The target is a DUF7738 domain-containing protein from Tenacibaculum, and the sequence used may be just one domain of it.

Target sequence: MFTIFKKKKQKYFIINCNTDSILVNGTPLTFPTDFENLVEIFGKPSRTINSSSEYVIWDDYGVSSSLKDDNKIVSINVYQNINASEYVPKKPYTGTLFFEEEDITFNEFSKIGLGKIAIHRLGSENETRFGFSLGINNDYKA

Starting design, a 63-residue minibinder: MIKLKVDDAVELEDEEGNKYELIRISEDLYMFSEILDTGMQIPSIVSVEEFDSDKYKVIKRVK

The predicted pose of the binder on its target:
């Protein structure tokens, strides 16, 4: 019996967001979080870059994050458009982003507050949206 | 006066003390991120030609 030659696999991450919850392919994602929790979700990162923060990049999934102080991760950026910069993942995110079961992958929004967490659309007005972020809600007051 | 090669980065501060990271991601584009007190960075992509560098002071070169 012959094994079929492996083709390039793209791993699709379905992200479901509701009030105070984010599921990535069914696995909970909270913020702040530890780097090891991101490795459980996304696997080993492709590379790191030292800048004002330490950037951690998953090139195959269009995901990046940063570590600044105390090694806590407060957000991830998910790129839907890419360029040749070393700071940008090499491949775009091709999964689906849901908010309360609505597909918002390409919707216009600035920020959706989910209690202690938030979704931000990444991109300025009059420019192509290049992605979204998931992270702590800086406007949340306990 | 900000001189950045592609893939170089600086940390900036405005007159109000807000902090930012500016990364040249191409000949034409910066990635410009406010660095919030929580450590969260919210990136935007802005034109090199349209960026008003006079509003900011370079406080650190990171590359």
């Amino acid at each position: 019996m012959f094994t079929i030659f492996k083709k390039k696999k793209q791993k699709y991450f379905i992200i479901n967001c509701n009030t105070d919850s984010i599921l990535v392919n069914g696995t909970p994602l909270t913020f702040p979080t530890d780097f090891e929790n991101l490795v459980e979700i996304f696997g080993k990162p492709s590379r790191t870059i030292n800048s004002s923060s330490e950037y951690v990049i998953w090139d195959d999934y269009g995901v990046s994050s940063s570590l600044k102080d105390d090694n806590k991760i407060v957000s991830i950026n998910v790129y839907q458009n890419i360029n040749a910069s070393e700071y940008v993942p090499k491949k775009p995110y091709t999964g689906t982003l849901f908010f309360e079961e609505e597909d918002i992958t390409f919707n216009e929004f600035s920020k959706i507050g989910l209690g202690k967490i938030a979704i931000h659309r990444l991109g300025s007005e009059n420019e192509t949206r290049f992605g979204f972020s998931l992270g702590i809600n800086n406007d949340y007051k306990a | 006066m900000i001189k950045l090669k592609v893939d170089d980065a600086v940390e900036l501060e405005d007159e109000e003390g807000n902090k930012y990271e500016l990364i040249r991601i191409s000949e034409d584009l910066y990635m410009f991120s406010e660095i919030l007190d929580t450590g969260m960075q919210i990136p935007s992509i802005v034109s090199v030609e349209e960026f008003d560098s006079d509003k900011y002071k370079v406080i650190k070169r990171v590359k």

The site is a surface of strands and loops. The target's strands offer Tyr55, Val74, Phe130 and Ile136, while its loops present the more polar Ser51 to Ser53 and Ser85 to Tyr87. Every structure and effect on binding described here is computed from a predicted complex, not measured.

## Mutant 1: Ile25 to Gln

Changing Ile25 to Gln in the binder's second strand gives a poorer predicted binder than the starting design. The isoleucine rests against target Ser85, whereas the mutant cannot be placed reliably on the target. A flexible amide may be a poor substitute for a compact hydrophobic side chain here.

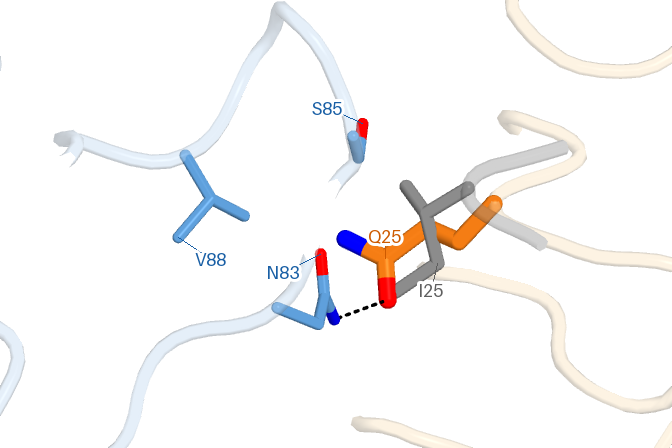
Ile25 to Gln, with the old side chain gray, the new one orange, and target Asn83, Ser85 and Val88 blue. The close-ups each come from a single predicted structure, whose polar contacts are dashed; the description keeps to bonds found in a majority of the models.

## Mutant 2: Glu21 to Ser

With Glu21 to Ser, also in the second strand, predicted affinity is about unchanged, and the change is not kept. Glutamate hydrogen-bonds to target Ser51, Ser52 and Tyr55. Serine's hydroxyl still reaches the last two, which may be enough.

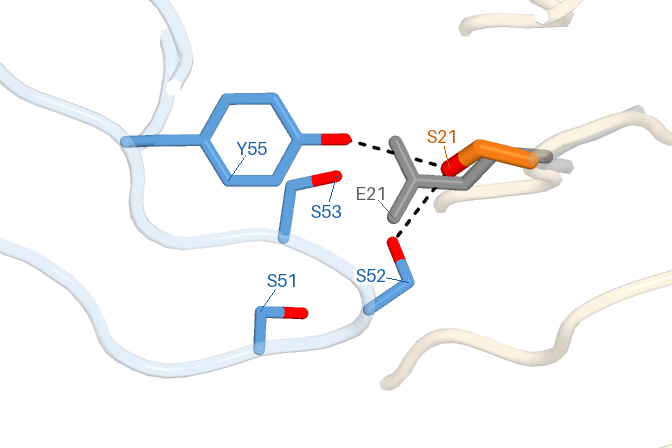
Glu21 to Ser, beside target Ser51, Ser52, Ser53 and Tyr55.

## Mutant 3: Ala9 to Leu, Ile25 to Arg

Pairing Ala9 to Leu, in the first strand, with Ile25 to Arg makes predicted affinity fall sharply. Ala9 only grazes target Ser51 and Tyr87, while Ile25 lies against target Ser85. No dependable complex emerges, so the added bulk and the added charge cannot be judged separately.

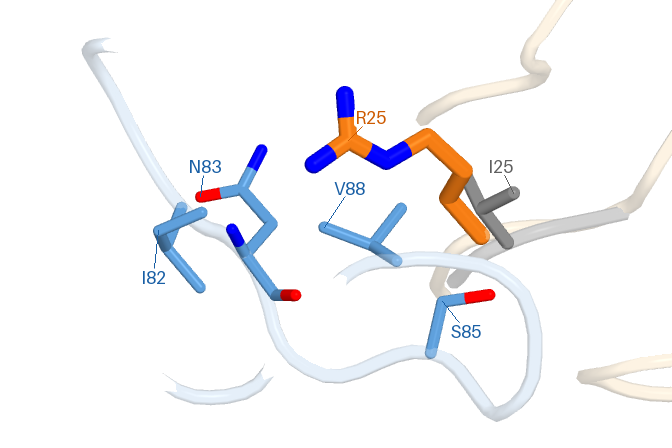
Ile25 to Arg, near target Ile82, Asn83, Ser85 and Val88.

## Mutant 4: Glu21 to Ile, Ile23 to Met

The second-strand pair Glu21 to Ile and Ile23 to Met comes out behind in the prediction. Its placement is uncertain, but an isoleucine side chain cannot make glutamate's hydrogen bonds, and methionine may fit target Tyr87 less well than Ile23 does. Either change could be responsible.

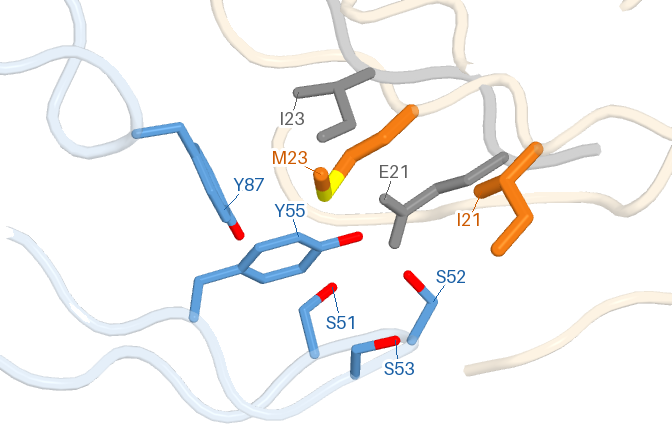
Glu21 to Ile and Ile23 to Met, with target Ser51, Ser52, Tyr55 and Tyr87.

## Mutant 5: Leu36 to Tyr

Leu36 to Tyr, in the third strand, comes out about level in the prediction and is set aside. Both side chains merely brush target Asn138, so the aromatic ring finds no new partner.

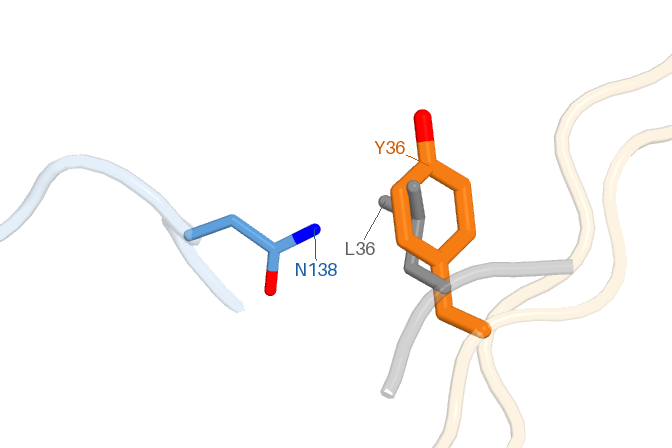
Leu36 to Tyr, next to target Asn138.

## Mutant 6: Met31 to Ala, Ile45 to Lys

Combining Met31 to Ala in the third strand with Ile45 to Lys in the fourth yields a far poorer predicted binder. Met31 skims target Tyr79 and Tyr87, and Ile45 sits against target Phe130. The mutant has no trustworthy placement. Putting a charge into a hydrophobic contact is a plausible cause, though the lost methionine may also matter.

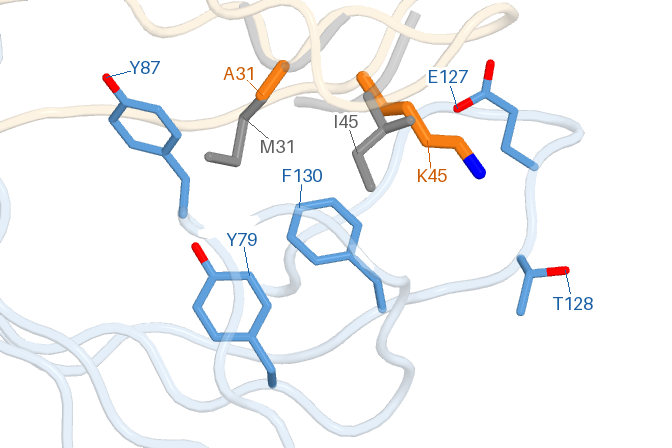
Met31 to Ala and Ile45 to Lys, laid onto the earlier pose, with target Tyr79, Tyr87 and Phe130.

## Mutant 7: Ile42 to Gln

When the fourth strand takes Ile42 to Gln, predicted affinity rises. Isoleucine only leans on target His120, but glutamine hydrogen-bonds to it and also meets target Ser75, suggesting that an amide suits these polar neighbours. Elsewhere, binder Asp7 gains contact with target Tyr87, and binder Glu11 a hydrogen bond to target Ser52. This mutant replaces the starting design as the running best.

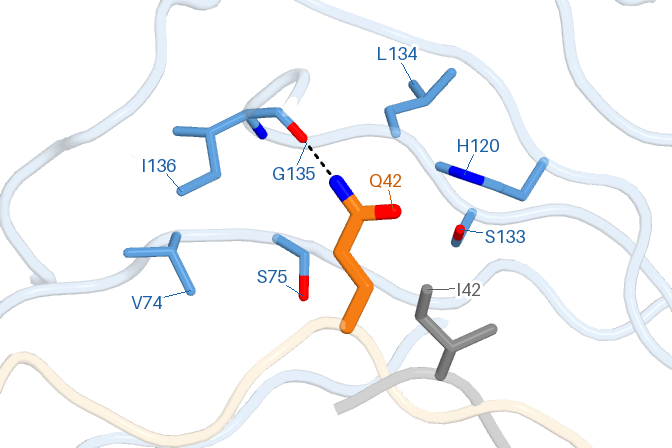
Ile42 to Gln, among target Val74, Ser75, His120 and Ile136.

## Mutant 8: Ile25 to Lys

Carrying Ile25 to Lys, the design is predicted to bind far worse. In the running best, Ile25 nestles against target Ser85 and Val88, with a backbone hydrogen bond to target Asn83. Lysine leaves the complex unresolved, reinforcing the inference that long polar side chains suit this spot badly.

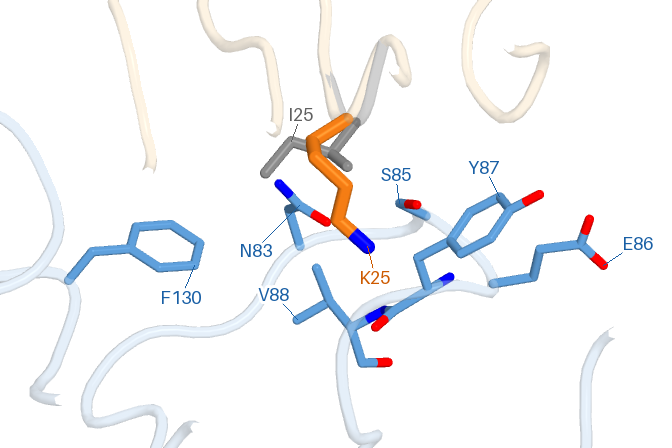
Ile25 to Lys, laid onto the earlier pose, with target Asn83, Ser85 and Val88.

## Mutant 9: Glu21 to Val

Glu21 to Val comes out far behind in the prediction. Valine cannot replace glutamate's hydrogen bonds to target Ser51, Ser52 and Tyr55, and no reliable arrangement is found. Since serine is tolerated, hydrogen bonding probably matters more here than charge.

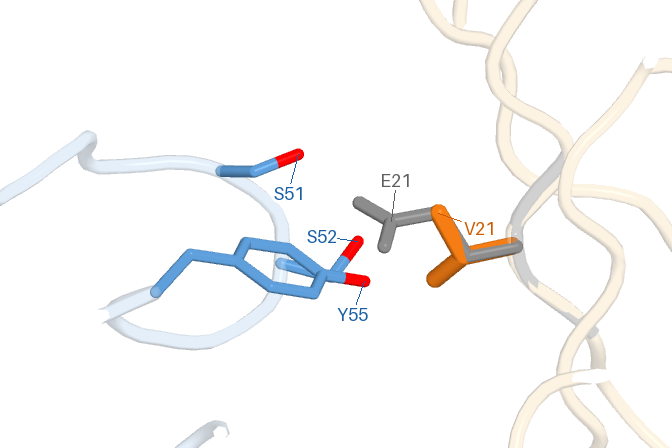
Glu21 to Val, laid onto the earlier pose, with target Ser51, Ser52 and Tyr55.

## Mutant 10: Asp7 to Leu

After Asp7 to Leu, in the first strand, predicted affinity falls. Aspartate hydrogen-bonds to target Ser85 and the backbone of target Glu86, despite that residue's like charge. The mutant docks differently, with leucine against target Ser75, His120 and Gly135, so aspartate may help set the binder's orientation.

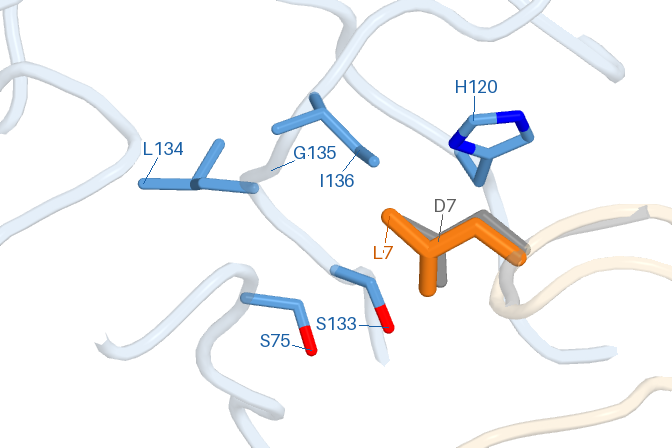
Asp7 to Leu, with the old binder laid onto the new pose, near target Ser75, His120 and Gly135.

## Mutant 11: Ile25 to Thr, Gln42 to Asp

Together, Ile25 to Thr and Gln42 to Asp make a poorer predicted binder. Threonine keeps the contacts with target Asn83 and Ser85 but loses Val88. The shorter aspartate gives up the hydrogen bond to target His120. Either loss could explain the result, even though binder Gln41 gains contact with target Val74.

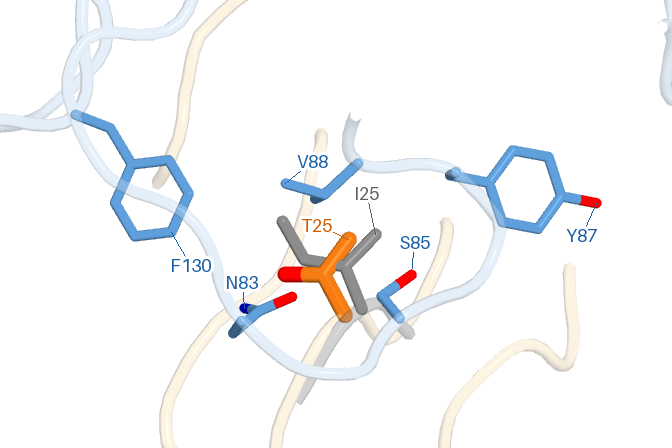
Ile25 to Thr, beside target Asn83, Ser85 and Val88.

## Mutant 12: Asp7 to Thr

With Asp7 to Thr, predicted affinity falls steeply. Aspartate fits along target Ser85, Glu86 and Tyr87, while the mutant's position is too uncertain to read. Polarity alone seems insufficient, and the carboxylate's geometry may be what this loop favors.

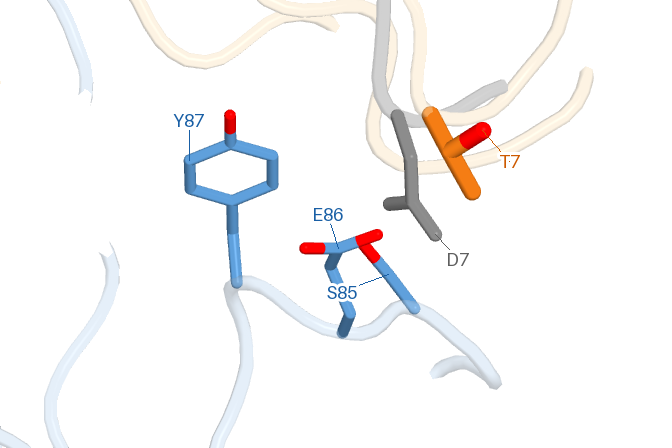
Asp7 to Thr, alongside target Ser85, Glu86 and Tyr87.

## Mutant 13: Met40 to Trp, Asp52 to Asn

Met40 to Trp in the fourth strand and Asp52 to Asn in a loop leave predicted binding much the same, and neither is kept. Methionine touches target Ser52 in the running best, whereas tryptophan lies against target Pro32, Lys72 and Val74 without evident benefit. Binder position 52 makes no lasting contact in either form.

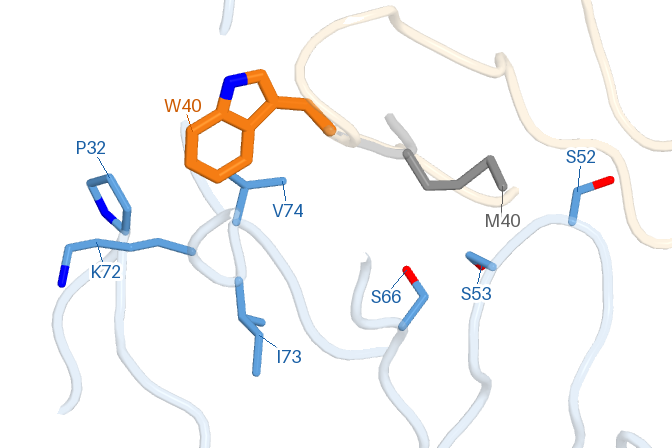
Met40 to Trp, with target Pro32, Ser52, Lys72 and Val74.

## Mutant 14: Gln41 to Phe

Gln41 to Phe, in the fourth strand, produces a far better predicted binder. Although Gln41 hydrogen-bonds to target Ser53 and Tyr55 in the starting design, in the running best it only grazes target Asn138. Phenylalanine settles against target Ser52, Ser53 and Lys68, and its ring probably benefits from the carbon surface that even polar residues offer.

The binder's third strand also adjusts: Met31 trades target Tyr79 for Tyr55, Ser33 hydrogen-bonds to target Tyr55, and Leu36 meets target Val74. Phe41 joins Gln42 in the running best.

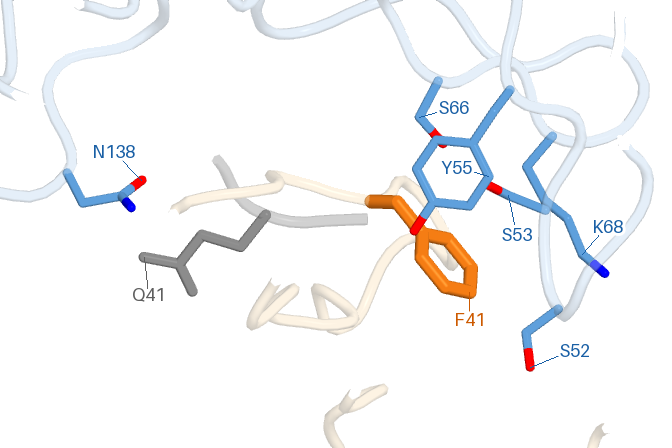
Gln41 to Phe, among target Ser52, Ser53, Tyr55 and Lys68.

## Mutant 15: Leu29 to Ala

With Leu29 to Ala in the third strand, the design is predicted to bind about equally well, so leucine stays. Both side chains contact target Phe130, suggesting that the extra bulk contributes little.

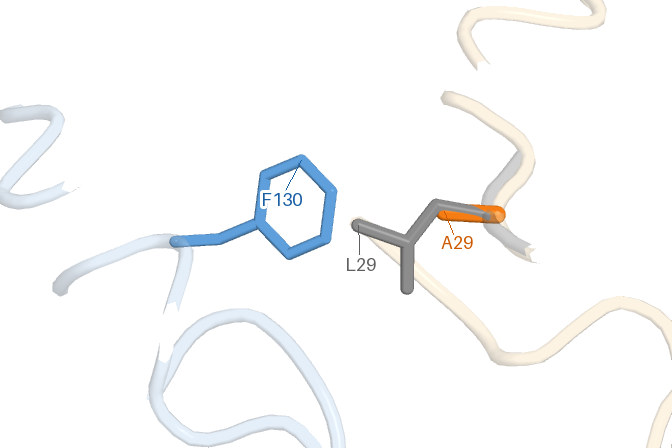
Leu29 to Ala, beside target Phe130.

## Mutant 16: Met40 to Gln, Glu50 to Asn

Met40 to Gln, together with the loop change Glu50 to Asn, comes out ahead in the prediction. Methionine now rests on target Asn71, Lys72 and Val74. Glutamine stays against Asn71 and Val74 and hydrogen-bonds to the Lys72 backbone, while binder Met31 regains target Tyr79.

Binder position 50 remains in marginal contact with target Glu125, where removing a negative charge might ease repulsion. Neither change is tested alone, and both enter the running best.

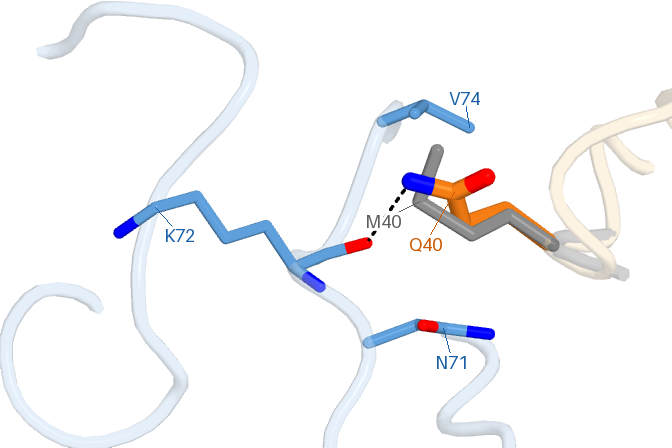
Met40 to Gln, with target Asn71, Lys72 and Val74.

## What the target wants

The best design overall is mutant 16, carrying Met40 to Gln, Gln41 to Phe, Ile42 to Gln and Glu50 to Asn. It is predicted to bind far better than the start, with a confidently modelled interface.

Final sequence: MIKLKVDDAVELEDEEGNKYELIRISEDLYMFSEILDTGQFQPSIVSVENFDSDKYKVIKRVK

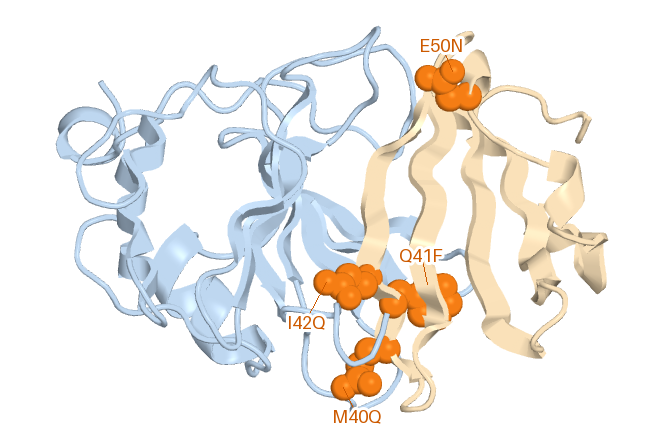
The final complex, with the target pale blue, the binder pale orange, and side chains that differ from the start as orange spheres.

The predictions favor a fourth strand that mixes packing with hydrogen bonds. The clearest gains come from an aromatic ring at binder position 41, against target Ser52, Ser53 and Lys68, and a neutral amide at 42. In the final complex, that amide bonds to target Asn138 and the Ile136 backbone instead of His120, so its exact partner is less certain. Binder Gln40 and the hydrophobic Ile45, which meets target Tyr79, Leu122 and Phe130, also appear suitable, though their evidence comes from paired changes.

Elsewhere, the predictions favor aspartate at binder position 7 for the target's Ser85 loop, a hydrogen-bonding side chain at 21 for target Ser52 and Tyr55, and isoleucine at 25 for target Ser85 and Val88. They disfavor leucine or threonine at 7, branched hydrophobic residues at 21, and long polar or positively charged ones at 25. Extra bulk at 29, 36 or 40 shows no clear predicted benefit.